Engineer: The target is a RelE/StbE family addiction module toxin from Bifidobacteriaceae.

Target sequence: MYEIDSHSREFDKDFKRLARYDRALARELVELIADELMPNGRVPDSYRPHVLDNPGGLYNGCMEFHLADDVLVLYYPPTPRDVIHLRVIRTHEELSTGRYSREWPTSQSE

Starting minibinder sequence: MKREKVDRFRRRLAELSEEDRDLLEDVAADYGGNAGFQFRALMREAEKMGFEEFLKDEDMREKFERLFDEKLPIDVEEFMRRFERARERRRRRQ

In silico complex, binder last:
Amino acid sequence: MYEIDSHSREFDKDFKRLARYDRALARELVELIADELMPNGRVPDSYRPHVLDNPGGLYNGCMEFHLADDVLVLYYPPTPRDVIHLRVIRTHEELSTGRYSREWPTSQSE
Amino acid sequence: MKREKVDRFRRRLAELSEEDRDLLEDVAADYGGNAGFQFRALMREAEKMGFEEFLKDEDMREKFERLFDEKLPIDVEEFMRRFERARERRRRRQ
Repeated sequence: MYEIDSHSREFDKDFKRLARYDRALARELVELIADELMPNGRVPDSYRPHVLDNPGGLYNGCMEFHLADDVLVLYYPPTPRDVIHLRVIRTHEELSTGRYSREWPTSQSE
Repeated sequence: MKREKVDRFRRRLAELSEEDRDLLEDVAADYGGNAGFQFRALMREAEKMGFEEFLKDEDMREKFERLFDEKLPIDVEEFMRRFERARERRRRRQ
């Protein structure tokens, strides 16, 4: 069982933003973290997990997976201490530009 | 005493249906992602262990105490009141 470091205020804000936009998707994320990430340290391949390789970038070395087509979840994979650090939940555009909206960007259907 | 309140909660939890436990998990998630998945993870451990053994397990007691101390912004009794209200709303819609 991996421990989740829950001190990320950014992740908490991102999660609440997502839940306001799409409660079912937020529920899916809760289930995925509890059922797969915490016990196994990884998510199923269907979520297309991969490590970001962008030297010098803010999220270099994070694991990124797709909760939905344009809902990207980033975490640092466990270090030797079996602690996972949840980082952000963003769209592709938000990650590429560094911009952040207080409400979830509505480019997808509500 | 907080330990005694958490023990009452744990006994109540063992009596709930799967549907009611799912609703309780939804209520936990209303307080944030961390609250949601931490609560669900403990629920999965309790289910694997079996609720009879769960109620005897000191590690699980401590984990639920920590849950309410560190992961939920409200105490266990308020959490249960929120759950009961949500359960009543579901019943009225049926």

Analyst: Every structure and binding outcome here is a computed prediction, with no measured affinity behind it.

Engineer: What is the expected effect of the binder edit R40Q?

Analyst: It is expected to diminish binding greatly. In the starting design, R40 on binder helix 3 lies against the target's E31, A34 and D35 and forms a salt bridge with D35. Neutral glutamine cannot pair charges, which may be why the mutant has no reliable docking position.

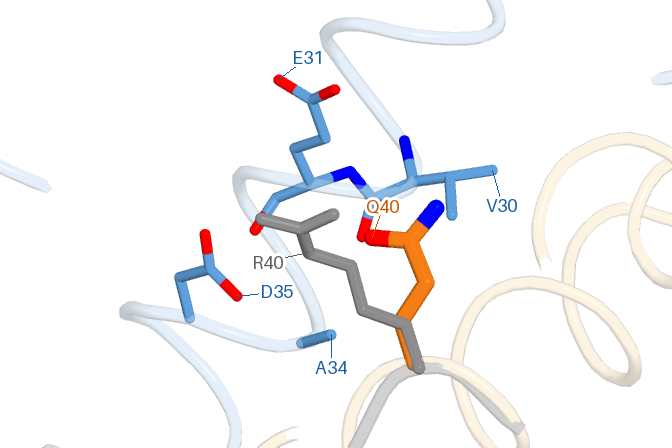
R40Q laid onto the earlier pose, with the old side chain gray, the new one orange and target residues V30, E31, A34 and D35 blue. Throughout, dashed lines are the polar contacts of just the one model drawn; the text goes by what most predictions agree on, which may be fewer bonds.

Engineer: With N34H, R40Y and A41V on helix 3, is binding tightened or loosened?

Analyst: Much loosened, by the look of the prediction. The binder shifts. Its H34 adds hydrogen bonds to target H7 and D12, but Y40 leaves target D35 for F15, A26, R27 and V30, and V41 only grazes target V30 where A41 rested on M38. No single edit can take the blame.

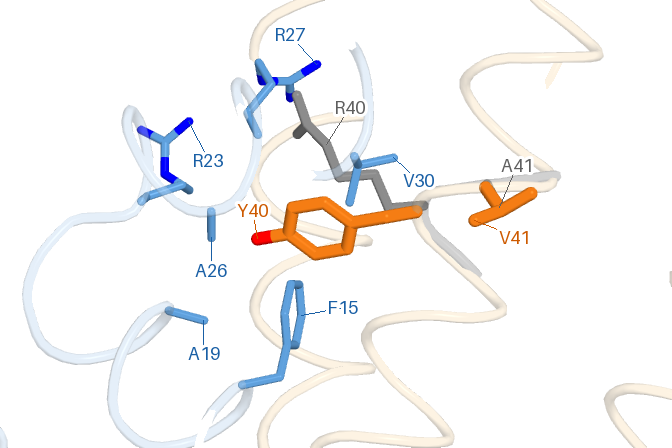
R40Y and A41V, with the old binder laid onto the new pose, near target F15, A26, R27 and V30.

Engineer: If the binder carried D30L, N34M and R40A, would binding get stronger?

Analyst: No, it is predicted to weaken sharply. In a shifted pose, M34 spreads over target I4, D5, S6, F11 and L86, and L30 on helix 2 meets target F15 and K16. Those gains apparently fail to repay the lost salt bridges from binder D30 to target R23 and binder R40 to target D35.

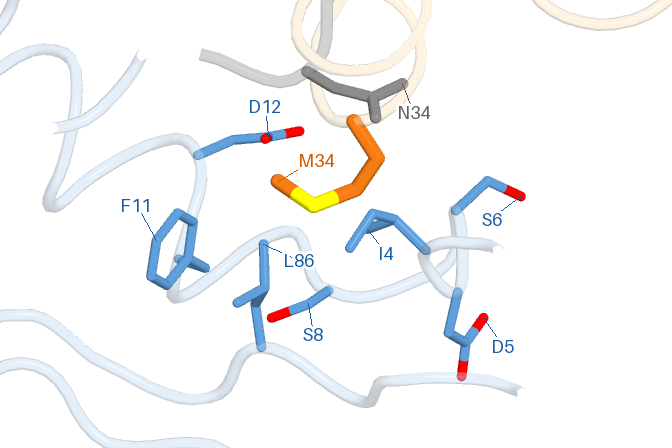
N34M among target I4, D5, S6, F11 and L86.

Engineer: How do D26P, G33E and F37N alter recognition of the target?

Analyst: Predicted recognition worsens greatly, with no dependable pose. Binder D26 had paired with target R27, G33 had sat close to target F15 and V30, and F37 had covered target I4, V30, I33, A34 and L86. Proline may disturb helix 2, and the polar replacements probably suit this greasy surface poorly, but their effects cannot be separated.

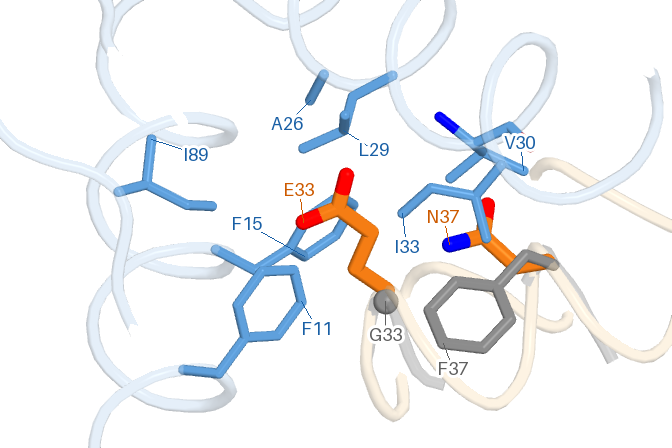
F37N and G33E laid onto the earlier pose, near target F11, F15, V30 and I33.

Engineer: What should F37I do to binding?

Analyst: It is expected to enhance it, and this mutant becomes the running best. I37 keeps target V30 and I33 and trades I4, A34 and L86 for F11. Binder G33 and N34 gain backbone hydrogen bonds to target D12, though binder E45 leaves target M1. The smaller hydrophobic side chain may let helix 3 settle closer.

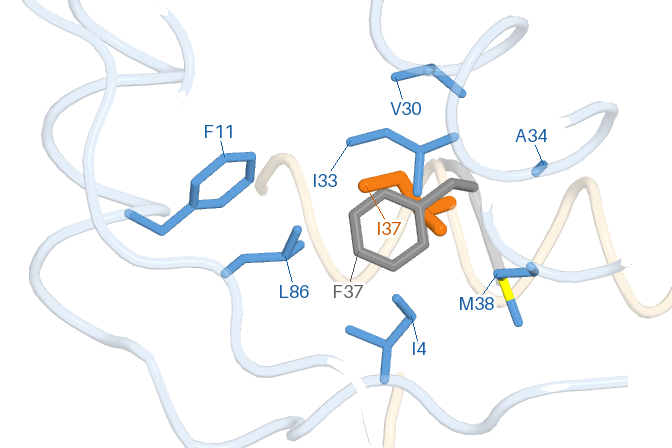
F37I beside target I4, F11, V30, I33 and L86.

Engineer: Does R40K tighten or loosen binding?

Analyst: It loosens it greatly in the prediction. K40 still lies along target V30, E31 and A34, but arginine's salt bridges to E31 and D35 disappear, and binder R44 takes up D35 instead. Positive charge alone seems insufficient without arginine's reach and broad, hydrogen-bonding tip.

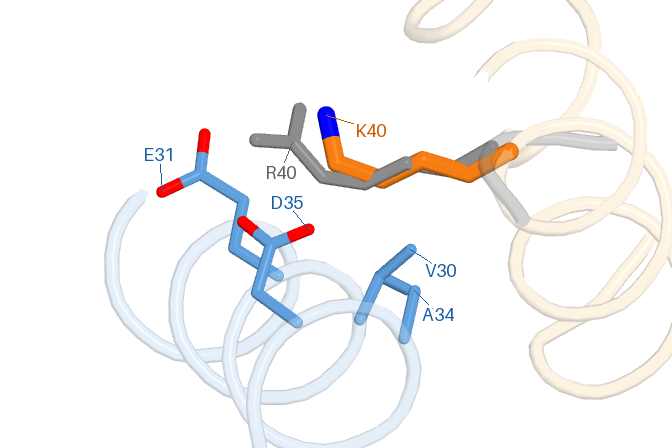
R40K beside target V30, E31, A34 and D35.

Engineer: Would D26Q make binding stronger?

Analyst: No, it is predicted to weaken. Q26 still touches target R27 but forms no salt bridge, and binder R40 loses its bridge to target E31. A negative charge appears useful opposite this target arginine.

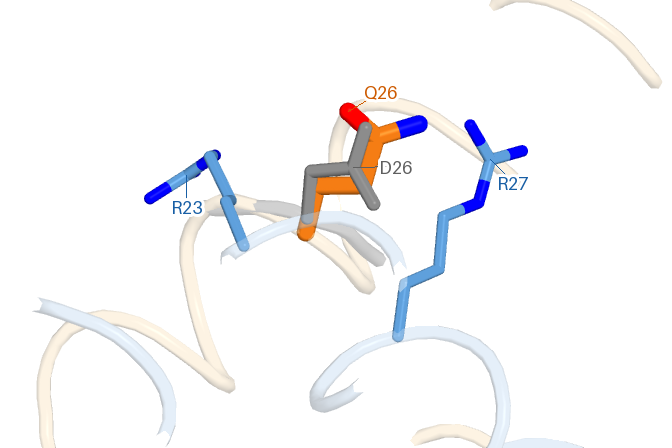
D26Q beside target R23 and R27.

Engineer: How does R40H alter recognition?

Analyst: Modelled recognition becomes far worse. H40 keeps the contacts with target V30, E31 and A34 and hydrogen-bonds to D35, which binder R44 also reaches. Shorter and mostly uncharged, histidine seems unable to replace arginine's salt bridges.

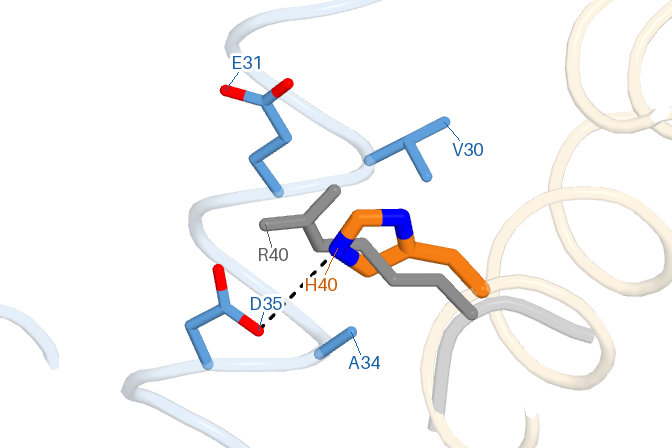
R40H beside target V30, E31, A34 and D35.

Engineer: What is the expected effect of D26E, N34S and I37M together?

Analyst: They are expected to diminish binding greatly. Yet E26 keeps the bridge to target R27, S34 hydrogen-bonds to target D12, and M37 adds target F15 and L29 to isoleucine's contacts. Binder R40 does lose its bridge to target E31, but the contacts do not readily explain so large a drop.

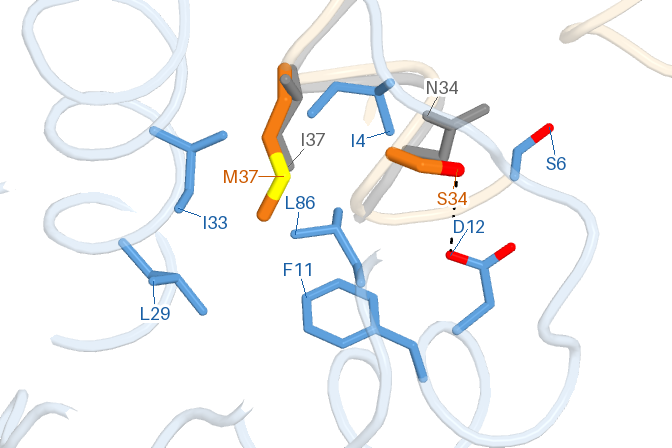
I37M and N34S near target S6, F11, D12, L29 and I33.

Engineer: With Q38V, is binding tighter or looser?

Analyst: Looser, as modelled. Q38 on helix 3 only brushes target I4 and M38, and valine makes no lasting contact. That small change explains little, though valine's poorer fit in helices could contribute.

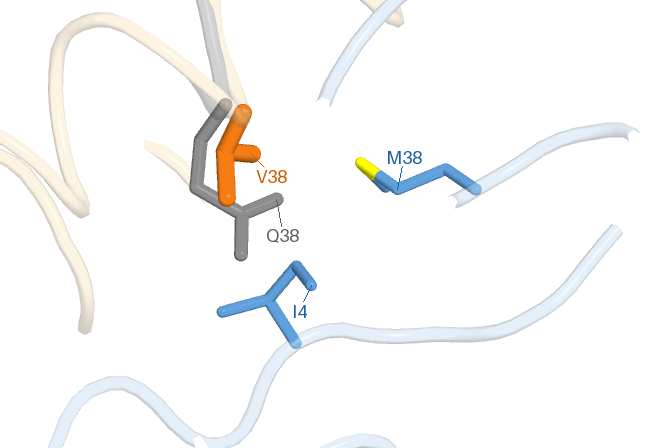
Q38V near target I4 and M38.

Engineer: If the binder carried G32E, would it bind more strongly?

Analyst: No, predicted binding is far weaker, and the pose becomes uncertain. G32 sits in the loop between helices 2 and 3, skimming target D12, F15 and K16. Glutamate might crowd that spot, repel target D12 or strain a turn that needs glycine's flexibility.

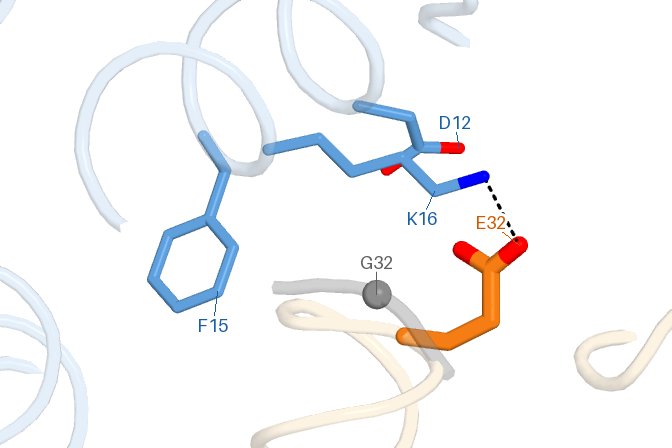
G32E near target D12, F15 and K16.

Engineer: What does I37V do to recognition?

Analyst: Recognition is predicted to worsen. V37 holds target V30 and I33 and picks up A34, but loses F11. Being one carbon smaller, it probably fills the hydrophobic patch less completely.

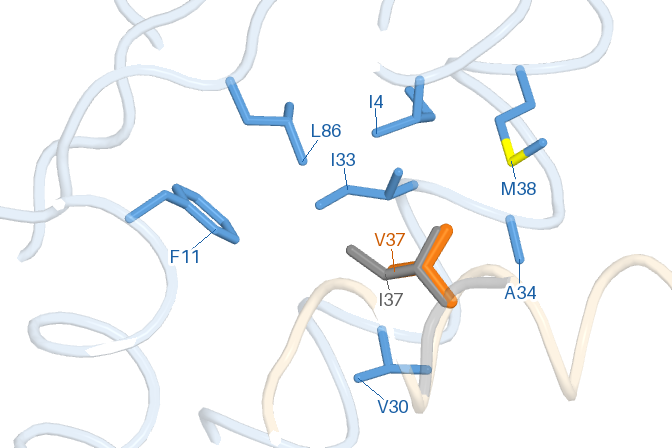
I37V beside target F11, V30, I33 and A34.

Engineer: What effect is expected from R40A alone?

Analyst: A large loss of binding is expected. Alanine hardly reaches target V30 and A34 and has no charge to offer E31 or D35. Binder R44 bridges to target D35 and binder N34 hydrogen-bonds to target S6, apparently without making up the difference.

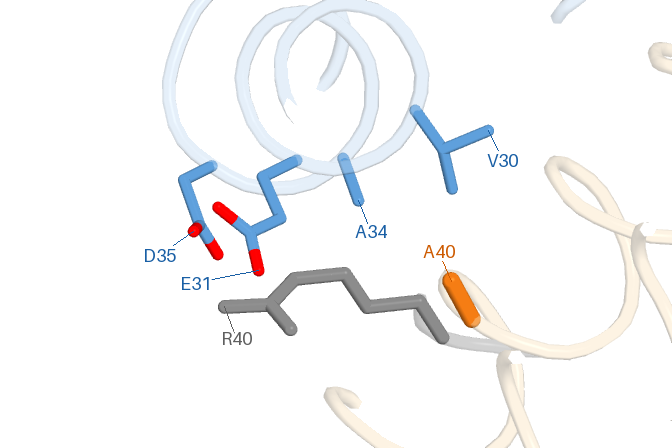
R40A beside target V30, E31, A34 and D35.

Engineer: Is binding tightened or loosened by I37T?

Analyst: Greatly loosened, going by the prediction, with no trustworthy bound arrangement. Threonine resembles valine in shape but would bring a hydroxyl to where I37 meets target F11, V30 and I33. Its poorer showing suggests that polarity costs something beyond the lost size.

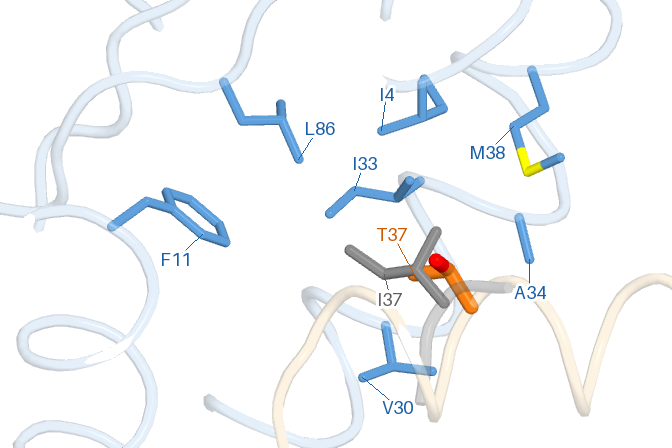
I37T laid onto the earlier pose, beside target F11, V30 and I33.

Engineer: Would binding get stronger with A29M?

Analyst: Yes, it is predicted to strengthen, so A29M joins F37I in the running best. A29 on helix 2 touched only target F15, whereas methionine also reaches R23, A26, R27 and V30. Its flexible, nonpolar chain probably fills spare room against the target helix. Binder E25 also gains a salt bridge to target R27, and binder D26 a backbone hydrogen bond to target R23.

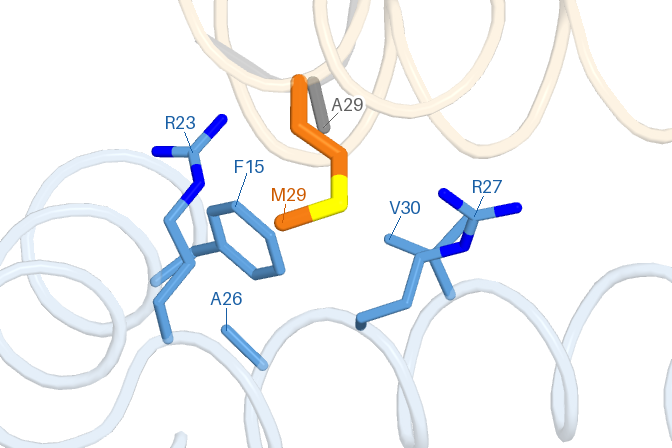
A29M among target F15, R23, A26, R27 and V30.

Engineer: How do D26E, N34L and K71M change recognition?

Analyst: Computed recognition improves, and all three enter the running best. E26 preserves aspartate's salt bridges to target R23 and R27. Where N34 rested on target S6, L34 also covers I4, S8, F11 and D12, with a backbone hydrogen bond to D12. K71 on helix 5 had no stable partner, while M71 meets target I4 and S6. Broader nonpolar contact is a plausible cause, but no edit is isolated.

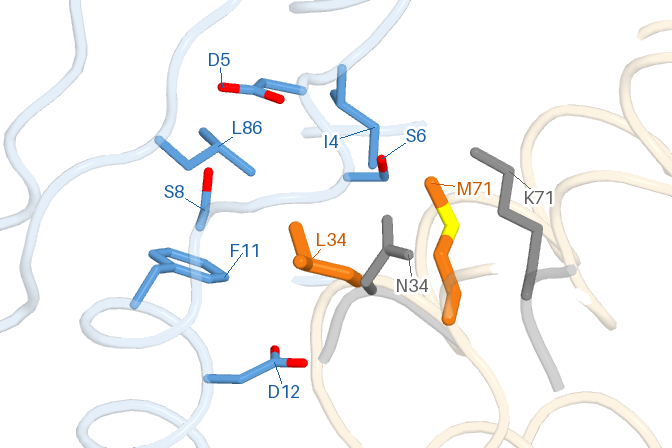
N34L and K71M near target I4, S6, S8, F11 and D12.

Engineer: What is R40L expected to do?

Analyst: It is expected to diminish binding. Leucine stays against target V30, E31 and A34 but gives up the salt bridge to D35. The drop is milder than for the earlier replacements here, which could reflect either leucine's packing or the binder's other edits.

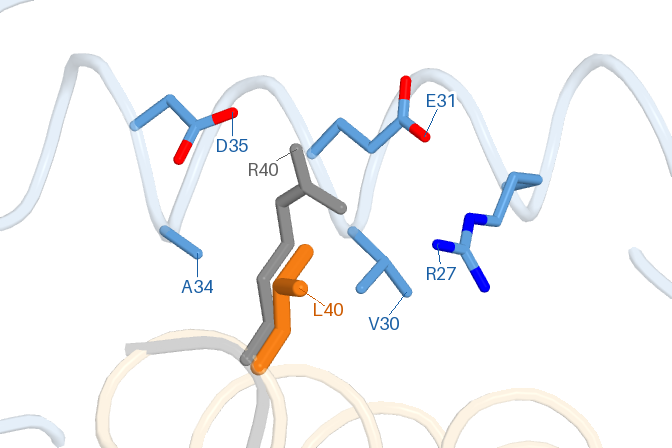
R40L beside target V30, E31, A34 and D35.

Engineer: With M29W, is binding tightened or loosened?

Analyst: Loosened a great deal, as computed. Tryptophan touches the same target residues as methionine, but backbone hydrogen bonds from binder E26 to target R23 and binder Y31 to target K16 vanish. The rigid ring may be too bulky for helix 2 to sit closely.

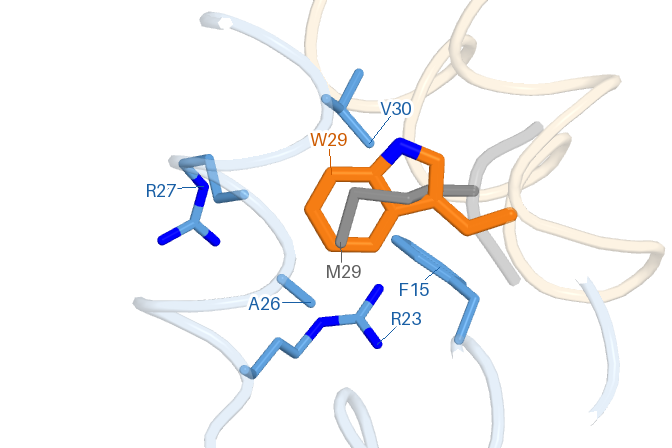
M29W among target F15, R23, A26, R27 and V30.

Engineer: If the binder carried R61L, would binding strengthen?

Analyst: No, predicted binding stays about the same, and the edit is not kept. Neither side chain at this helix 5 position steadily engages the target. Changes elsewhere, including binder L34 leaving target I4, have little apparent net effect.

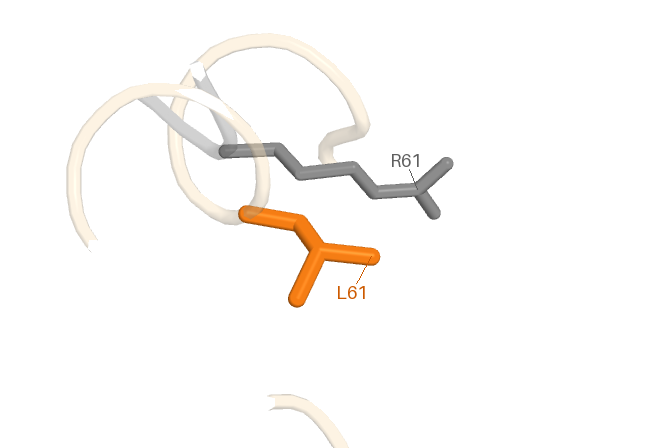
R61L, with no target residue close enough to be drawn.

Engineer: Which design comes out best overall?

Analyst: The one carrying D26E, A29M, N34L, F37I and K71M. It is predicted to bind far better than the starting design, and its interface is modelled with confidence.

Final sequence: MKREKVDRFRRRLAELSEEDRDLLEEVAMDYGGLAGIQFRALMREAEKMGFEEFLKDEDMREKFERLFDEMLPIDVEEFMRRFERARERRRRRQ

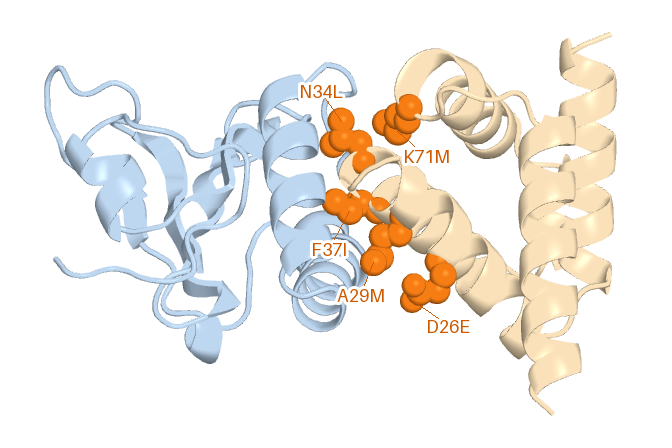
The whole final complex, with the target pale blue, the binder pale orange and side chains that differ from the start as orange spheres.

Engineer: What does this target want from a binder?

Analyst: The predictions favor medium-sized hydrophobic side chains at the centre: isoleucine at binder position 37 against target F11, V30 and I33, and methionine at 29 between target F15 and the helix bearing A26 and V30. Binder L34 and M71 extend that surface toward target I4 and S6, though their support comes only from a combined mutant.

Around the centre, they favor complementary charges. Arginine at binder position 40, facing target E31 and D35, beats every replacement tried. An acidic residue at binder position 26 pairs with target R23 and R27, and binder D30 also pairs with R23.

On the binder, they disfavor losing the charge at 26, shrinking I37 or making it polar, and putting tryptophan at 29, glutamate at 32 or valine at 38. Extra contacts alone do not ensure better predicted binding, especially when salt bridges are lost along the way.